# Designing a nanobody against a RelE/ParE family toxin

Our target is a type II toxin-antitoxin system RelE/ParE family toxin from Gemmatimonas sp.

Target sequence: MALIAEFHPEARAEFDAAMEYYELVRPRLGSAFLAEVQAATAYAQRLPQAGAPVSDDLRRTFIRRFPYYLLYATEATRIYILAVAHFRRRPGYWRSRSGA

Starting nanobody, numbered sequentially along the chain: EVQLVESGGGLVQPGGSLRLSCAASGFRFFMSDMSWVRQAPGKGLEWIGRISVLLTINYNPSLKSLVTISRDNSKNTLYLQMNSLRAEDTATYYCARDVYRYGSRRRYYIDYWGQGTTVTVSS

Computed backbone of the complex, before any changes:
């Protein structure tokens, strides 16, 4: 059965900031970023174990064309996206989010 | 100027289906969360559901089996599909722009409403 996708509030904030930034850079670049995030989310929903392991409970999958990855946990009925993380962010900056 | 214009309302028989549309303009639709809300005659507002920018959907649990929310960002349009309609679904249906507030106790807040479209379910 398909897992639903849910985003941690801080992951949603990261996504919003990135999408807004890209839309300011060039028309339709923000919508292109949205489309690639949606594709990466769908991939993680379909194949949650295909993401690269980051820790015991967490995996990541890259967002095409943009220097971001989705960091997620797999739960019984959902994938829970903890971060929409820029490559330049320090690895592990999202650690406090895993208890939410 | 933000505008939300609902359409597709009308008279429908019990058990019937109806698809409502909401045409959005005056803002970047693809960057906004959107909600449907209804108000039956003589009753208060009842939230139907929300579709996020990321296409995650939250429904009012009491209506989940009756409705499907979708959006088409290329057309700046929000949709509400309603099936198996009953007399109690008679209401004015509103499209609404929903603002996500990171860090706020009240995470969602409707800041613009459409004028509504009326659905009447009657023999």
């Amino acid at each position: 059965m398909a897992l639903i996708a849910e985003f941690h509030p801080e992951a949603r904030a990261e996504f919003d900031a990135a999408m807004e930034y890209y839309e300011l850079v060039r028309p339709r670049l923000g919508s292109a970023f949205l489309a690639e995030v949606q594709a990466a989310t769908a991939y993680a929903q379909r194949l949650p174990q295909a993401g690269a392991p980051v820790s015991d409970d967490l995996r990541r999958t890259f967002i095409r064309r943009f220097p971001y990855y989705l960091l997620y946990a797999t739960e019984a009925t959902r994938i829970y996206i903890l971060a929409v993380a820029h490559f330049r962010r320090r690895p592990g900056y999202w650690r406090s989010r895993s208890g939410a | 100027e933000v505008q939300l214009v609902e359409s597709g309302g009308g008279l429908v028989q019990p058990g019937g289906s109806l698809r409502l549309s909401c045409a959005a303009s005056g803002f970047r639709f693809f960057m906004s969360d959107m909600s449907w809300v209804r108000q039956a005659p003589g009753k208060g507002l009842e939230w139907i559901g929300r579709i996020s920018v990321l296409l995650t959907i939250n429904y009012n649990p009491s209506l989940k089996s009756l409705v499907t929310i979708s959006r088409d960002n290329s057309k700046n349009t929000l949709y509400l599909q309603m099936n198996s309609l009953r007399a109690e679904d008679t209401a004015t249906y509103y499209c609404a722009r929903d603002v996500y507030r990171y860090g706020s106790r009240r995470r969602y807040y409707i800041d613009y409403w459409g004028q509504g479209t009326t659905v009447t379910v009657s023999s």

Every structure here, and every verdict on whether a change helps or harms binding, is computed rather than measured.

## Step 1

We begin with isoleucine in place of the nanobody's Arg28, aspartate in place of Met31 and proline in place of Leu54. Predicted affinity falls sharply.

In the starting design, our first baseline, Met31 in CDR1 lies against the target's Met19 and Glu20, Leu54 in CDR2 meets its Phe7 and Phe15, and Arg28 grazes its Glu23. The variant cannot be placed reliably. Losing two hydrophobic contacts is a plausible cause, but we cannot separate the three changes.

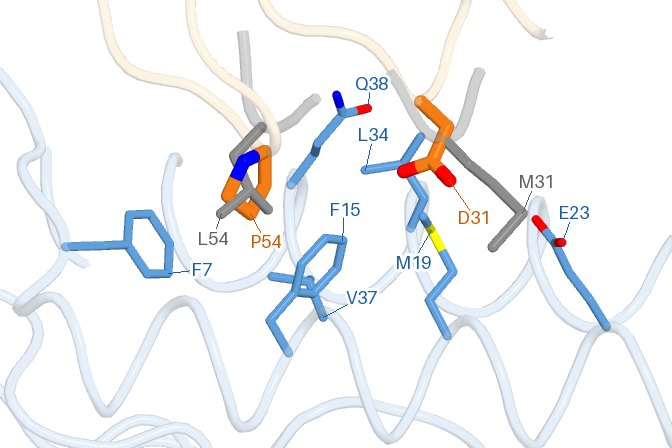
Proline in place of Leu54 and aspartate in place of Met31, with old side chains gray, new ones orange and target residues, including Phe7, Phe15 and Met19, blue. Here and below, any dashes link polar atoms that lie close in one sampled model; a bond that most other predictions lack is treated as absent in the text.

## Step 2

Next comes proline in place of Val53, in CDR2. This is predicted to boost binding, and it becomes the baseline.

Valine touches the target's Phe15, Met19 and Leu34, whereas proline makes a backbone hydrogen bond to its Gln38. The binder's Leu54 also reaches target Val37, and its Arg28 settles against target Glu23. Proline restricts the backbone, so it may hold the loop in a shape that suits its neighbors.

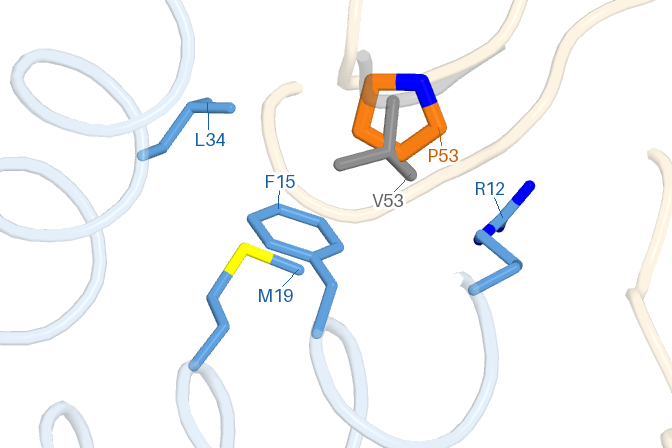
Proline in place of Val53, beside target Phe15, Met19 and Leu34.

## Step 3

Now take tryptophan in place of Ser52, proline in place of Arg107 and threonine in place of Tyr109. The combination underperforms in silico.

Where serine only brushes the target's Arg12, tryptophan covers its Phe7, Arg12 and Phe15. But two links to target Pro9 disappear: the packing of binder Arg107 and a hydrogen bond from binder Tyr100. The binder's Thr56 also leaves Phe7, while position 109 has no lasting contact either way. The losses seem to outweigh the gains.

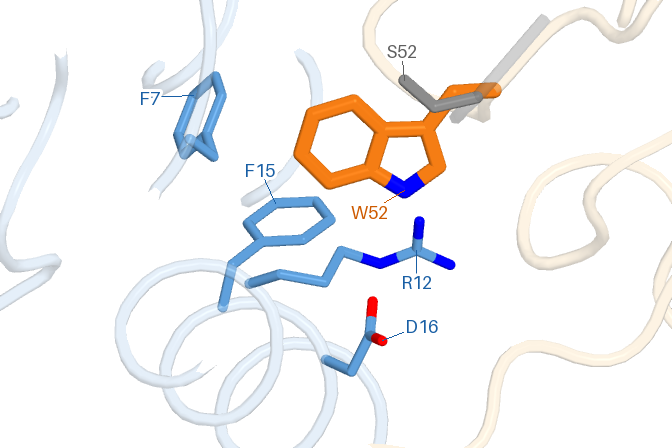
Tryptophan in place of Ser52, with target Phe7, Arg12 and Phe15.

## Step 4

With tyrosine in place of Arg107, in CDR3, predicted affinity is lower.

Arginine rests against the target's Pro9, and tyrosine finds no stable partner. A long, flexible side chain may reach that helix residue more easily than a rigid ring can. We keep arginine.

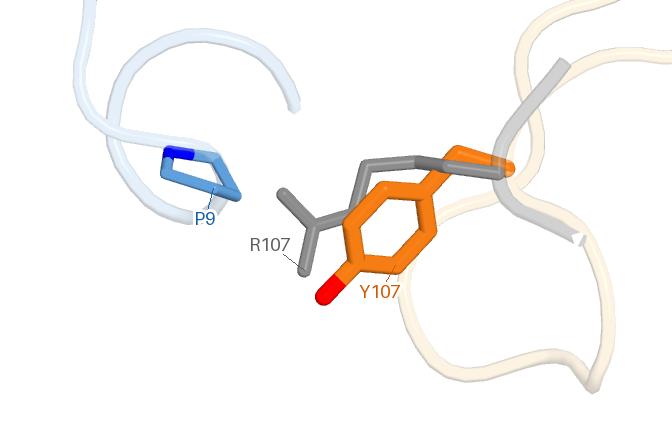
Tyrosine in place of Arg107, shown with target Pro9.

## Step 5

Here we have tryptophan in place of Ser52 and isoleucine in place of Thr56. Predicted affinity rises, and both changes carry forward.

Tryptophan spans the target's Phe7 and Arg12. Isoleucine keeps threonine's contact with Phe7 and, in this model, adds Ala5 on the same strand. The binder's Pro53 and Leu54 also meet target Leu34. More nonpolar surface in CDR2 seems to suit this patch, which suggests that the trouble in step 3 lies with the changes accompanying tryptophan there.

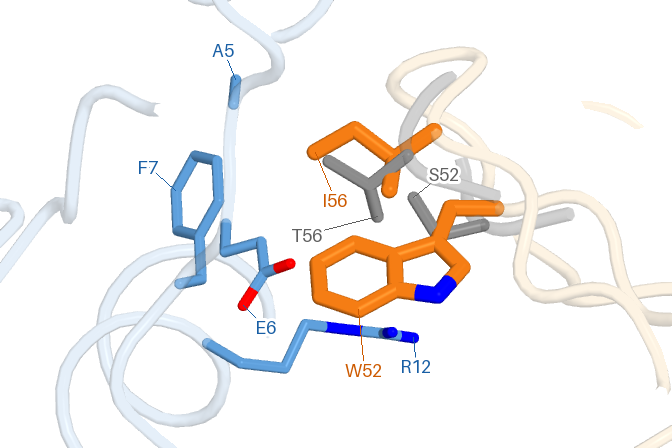
Isoleucine in place of Thr56 and tryptophan in place of Ser52, near target Ala5, Phe7 and Arg12.

## Step 6

This step puts lysine in place of Arg28, tyrosine in place of Ser32 and threonine in place of Tyr109. The variant outperforms the baseline in silico, so all three stay.

Lysine lies against the target's Glu23, as arginine does, but also forms a salt bridge with it. Positions 32 and 109 have no persistent target contact before or after. The charge pair is the visible explanation, though the other changes could act indirectly.

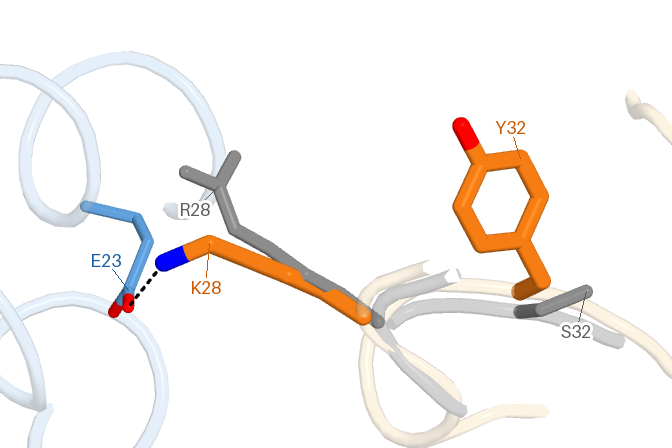
Lysine in place of Arg28 and tyrosine in place of Ser32, with target Glu23.

## Step 7

Consider glutamine in place of Tyr100 and isoleucine in place of Arg107. Together they are predicted to diminish binding greatly.

Tyr100 hydrogen bonds to the backbone of the target's Pro9 and leans on its Arg12, while Arg107 touches Pro9. Neither replacement holds a contact, and the binder's Tyr102 loses its packing with target Glu10 and Ala13. A new salt bridge from binder Arg101 to target Asp16 apparently cannot make up for this loosening of CDR3.

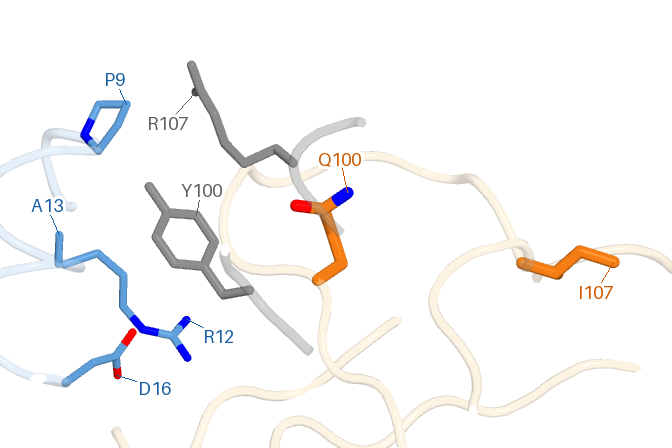
Glutamine in place of Tyr100 and isoleucine in place of Arg107, with target Pro9, Arg12, Ala13 and Asp16.

## Step 8

Isoleucine in place of Leu54 underperforms in silico.

Leucine sits among five target residues: Phe7, Phe15, Leu34, Val37 and Gln38. Isoleucine keeps all but Val37. The two side chains are the same size, but isoleucine branches closer to the backbone, so shape appears to matter in this pocket.

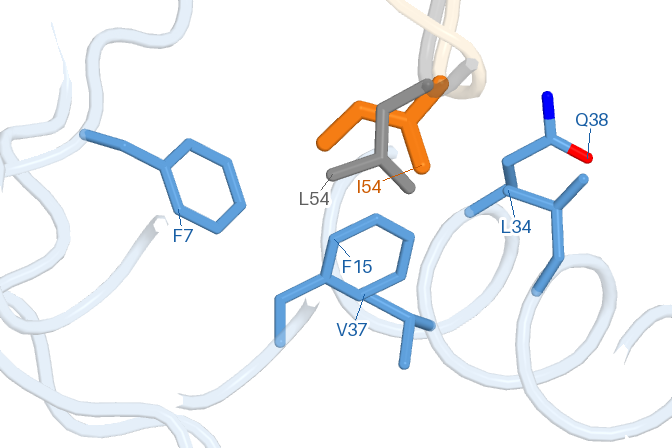
Isoleucine in place of Leu54, with target Phe7, Phe15, Leu34, Val37 and Gln38.

## Step 9

In CDR1, we put asparagine in place of Asp33. Predicted affinity is far lower.

The salt bridge to the target's Arg12 becomes a neutral hydrogen bond. CDR3 shifts too: its Tyr100 lets go of target Pro9 and Arg12, although new contacts form with target Glu10 and Asp16. Since asparagine is nearly the same shape as aspartate, the negative charge is probably what counts.

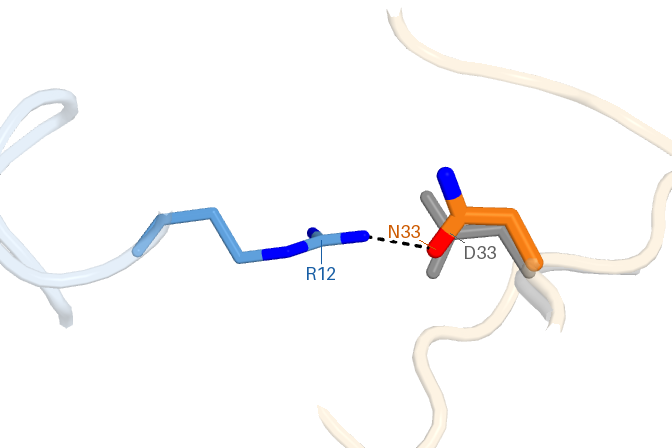
Asparagine in place of Asp33, beside target Arg12.

## Step 10

With histidine in place of Lys28 and tyrosine in place of Asp33, predicted affinity falls steeply.

The old residues form salt bridges with the target's Glu23 and Arg12, respectively, and the variant yields no trustworthy binding geometry. Given step 9, losing the charge at position 33 could be enough, so histidine's own effect remains unknown.

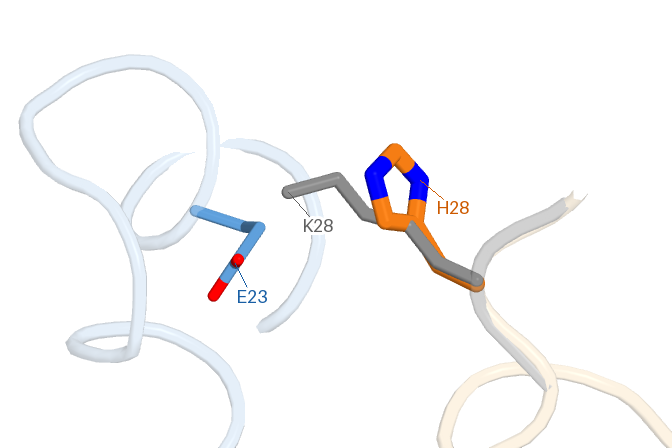
Histidine in place of Lys28 near target Glu23, with the variant laid onto the baseline's pose.

## Step 11

Aspartate in place of Leu54 is predicted to diminish binding severely.

Leucine's surroundings, including the target's Phe7, Phe15 and Leu34, are largely nonpolar. With aspartate we have no dependable complex to inspect, but burying a charge there would likely strip away its water without supplying an opposite charge.

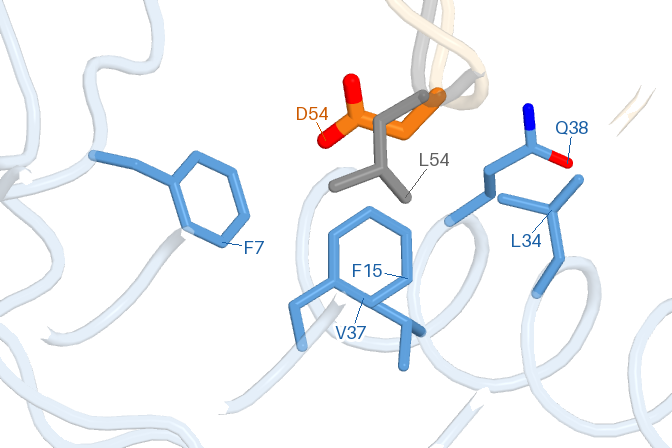
Aspartate in place of Leu54, with target Phe7, Phe15, Leu34 and Val37.

## Step 12

Next we try phenylalanine in place of Leu54, asparagine in place of Ile56 and lysine in place of Arg107. This set underperforms in silico by a wide margin.

Phenylalanine occupies the pocket but misses the target's Val37. Asparagine trades packing against target Phe7 for a hydrogen bond to the backbone of Ala5, and lysine only skims target Pro9. Each change gives up some packing, and any of them may contribute.

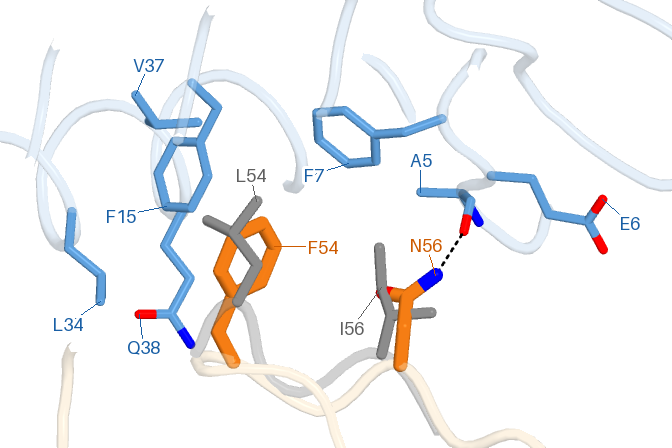
Phenylalanine in place of Leu54 and asparagine in place of Ile56, with target Ala5, Phe7, Phe15 and Val37.

## Step 13

Now we have tyrosine in place of Phe30 and arginine in place of Tyr108. Predicted affinity falls.

Phe30 nestles against the target's Met19, Glu23, Gly30, Ser31 and Leu34. Tyrosine gains a hydrogen bond to Glu23 but stays packed against only Ser31 and Leu34, perhaps because its hydroxyl displaces the ring. Position 108 loses a faint contact with target Arg12, and the binder's Tyr100 and Arg107 lose their links to target Pro9, so either change could be responsible.

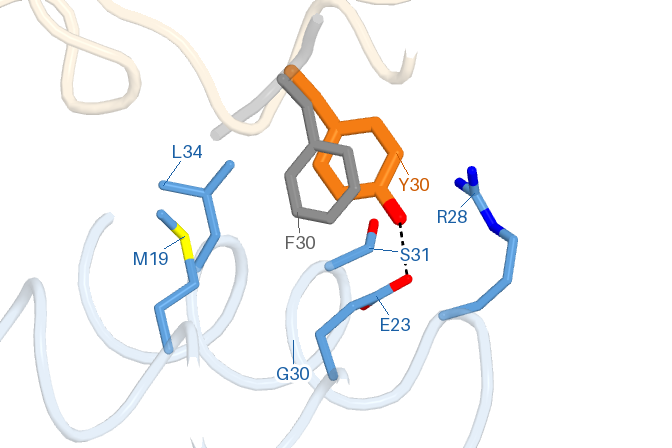
Tyrosine in place of Phe30, with target Met19, Glu23, Ser31 and Leu34.

## Step 14

Take arginine in place of Lys28, valine in place of Pro53 and threonine in place of Ile56. Predicted affinity is much lower.

All three restore starting residues. The salt bridge to target Glu23 goes, position 56 comes off target Phe7, and binder Tyr100 loses its hydrogen bond. Valine adds a contact with target Phe15, yet as in step 2, touching more residues need not mean a better prediction.

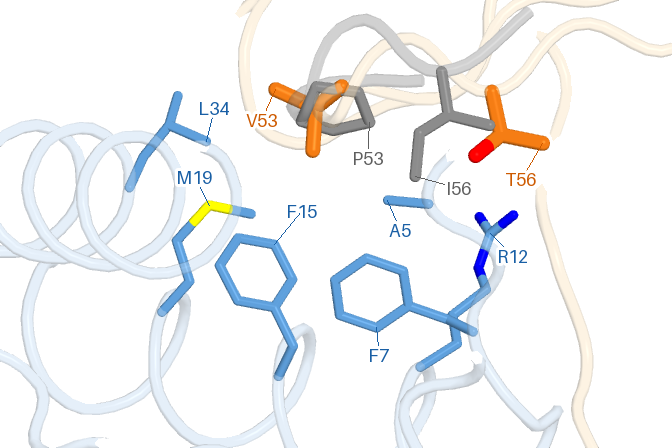
Valine in place of Pro53 and threonine in place of Ile56, with target Ala5, Phe7, Phe15 and Leu34.

## Step 15

Lysine in place of Met31, serine in place of Trp52 and arginine in place of Gly103 are together predicted to diminish binding.

Lysine keeps the target's Met19 and forms a salt bridge with its Glu20, but gives up methionine's packing against Glu20 and Glu23. Serine loses target Phe7 and scarcely reaches Arg12, while position 103 remains without a steady partner. The new charge pair seems not to repay the lost packing.

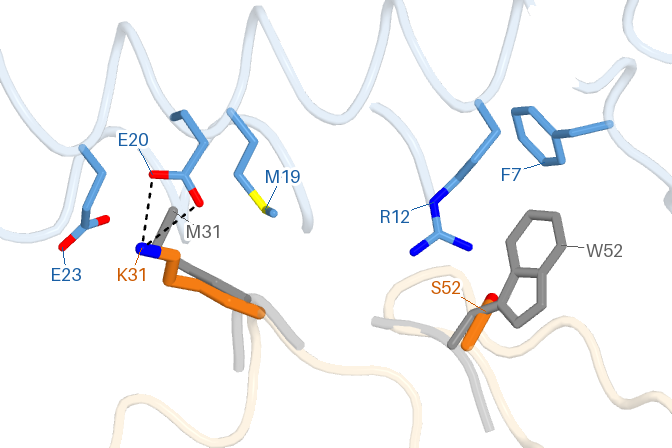
Lysine in place of Met31 and serine in place of Trp52, with target Phe7, Arg12, Met19 and Glu20.

## Step 16

With threonine in place of Ile56 on its own, predicted affinity is lower.

Isoleucine presses against the target's Phe7, whereas threonine merely grazes Ala5 and Phe7, and binder Leu54 loses target Gln38. Both side chains branch at the same point, so isoleucine's larger nonpolar surface is the likely advantage.

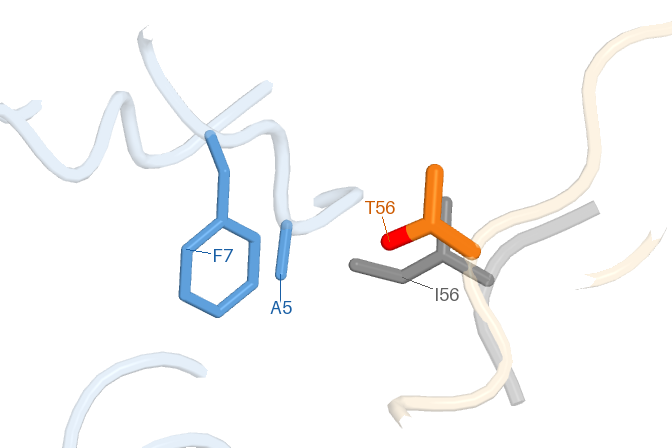
Threonine in place of Ile56, beside target Ala5 and Phe7.

## What this target wants

The best design is the one from step 6, with a confidently modelled interface and predicted affinity far above the start. It carries Lys28, Tyr32, Trp52, Pro53, Ile56 and Thr109.

Final sequence: EVQLVESGGGLVQPGGSLRLSCAASGFKFFMYDMSWVRQAPGKGLEWIGRIWPLLIINYNPSLKSLVTISRDNSKNTLYLQMNSLRAEDTATYYCARDVYRYGSRRRYTIDYWGQGTTVTVSS

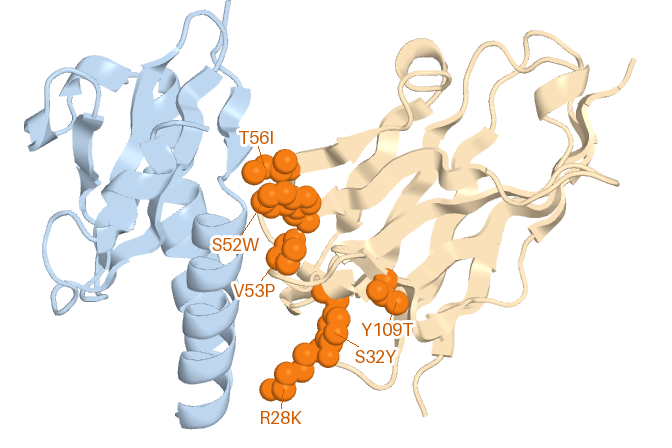
The final complex, with the target pale blue, the binder pale orange and side chains that differ from the start as orange spheres.

The predictions favor a hydrophobic CDR2. Leucine at 54 fits the pocket around the target's Phe7, Phe15 and Val37, with proline at 53 beside it. Isoleucine at 56 and tryptophan at 52 cover Phe7, though tryptophan is never tested alone.

In CDR1, they favor a negative charge at 33, facing target Arg12. With less certainty, since these are changed only in groups, they favor nonpolar Phe30 and Met31 against the target's helices and Lys28 opposite its Glu23. In CDR3, the binder's Tyr100, Tyr102 and Arg107 hold the target's stretch from Pro9 to Ala13.

The predictions argue against putting a charge or a different branching pattern at 54, neutralizing 33, making 56 polar or replacing Arg107. They also suggest caution whenever a new polar contact comes at the cost of existing packing.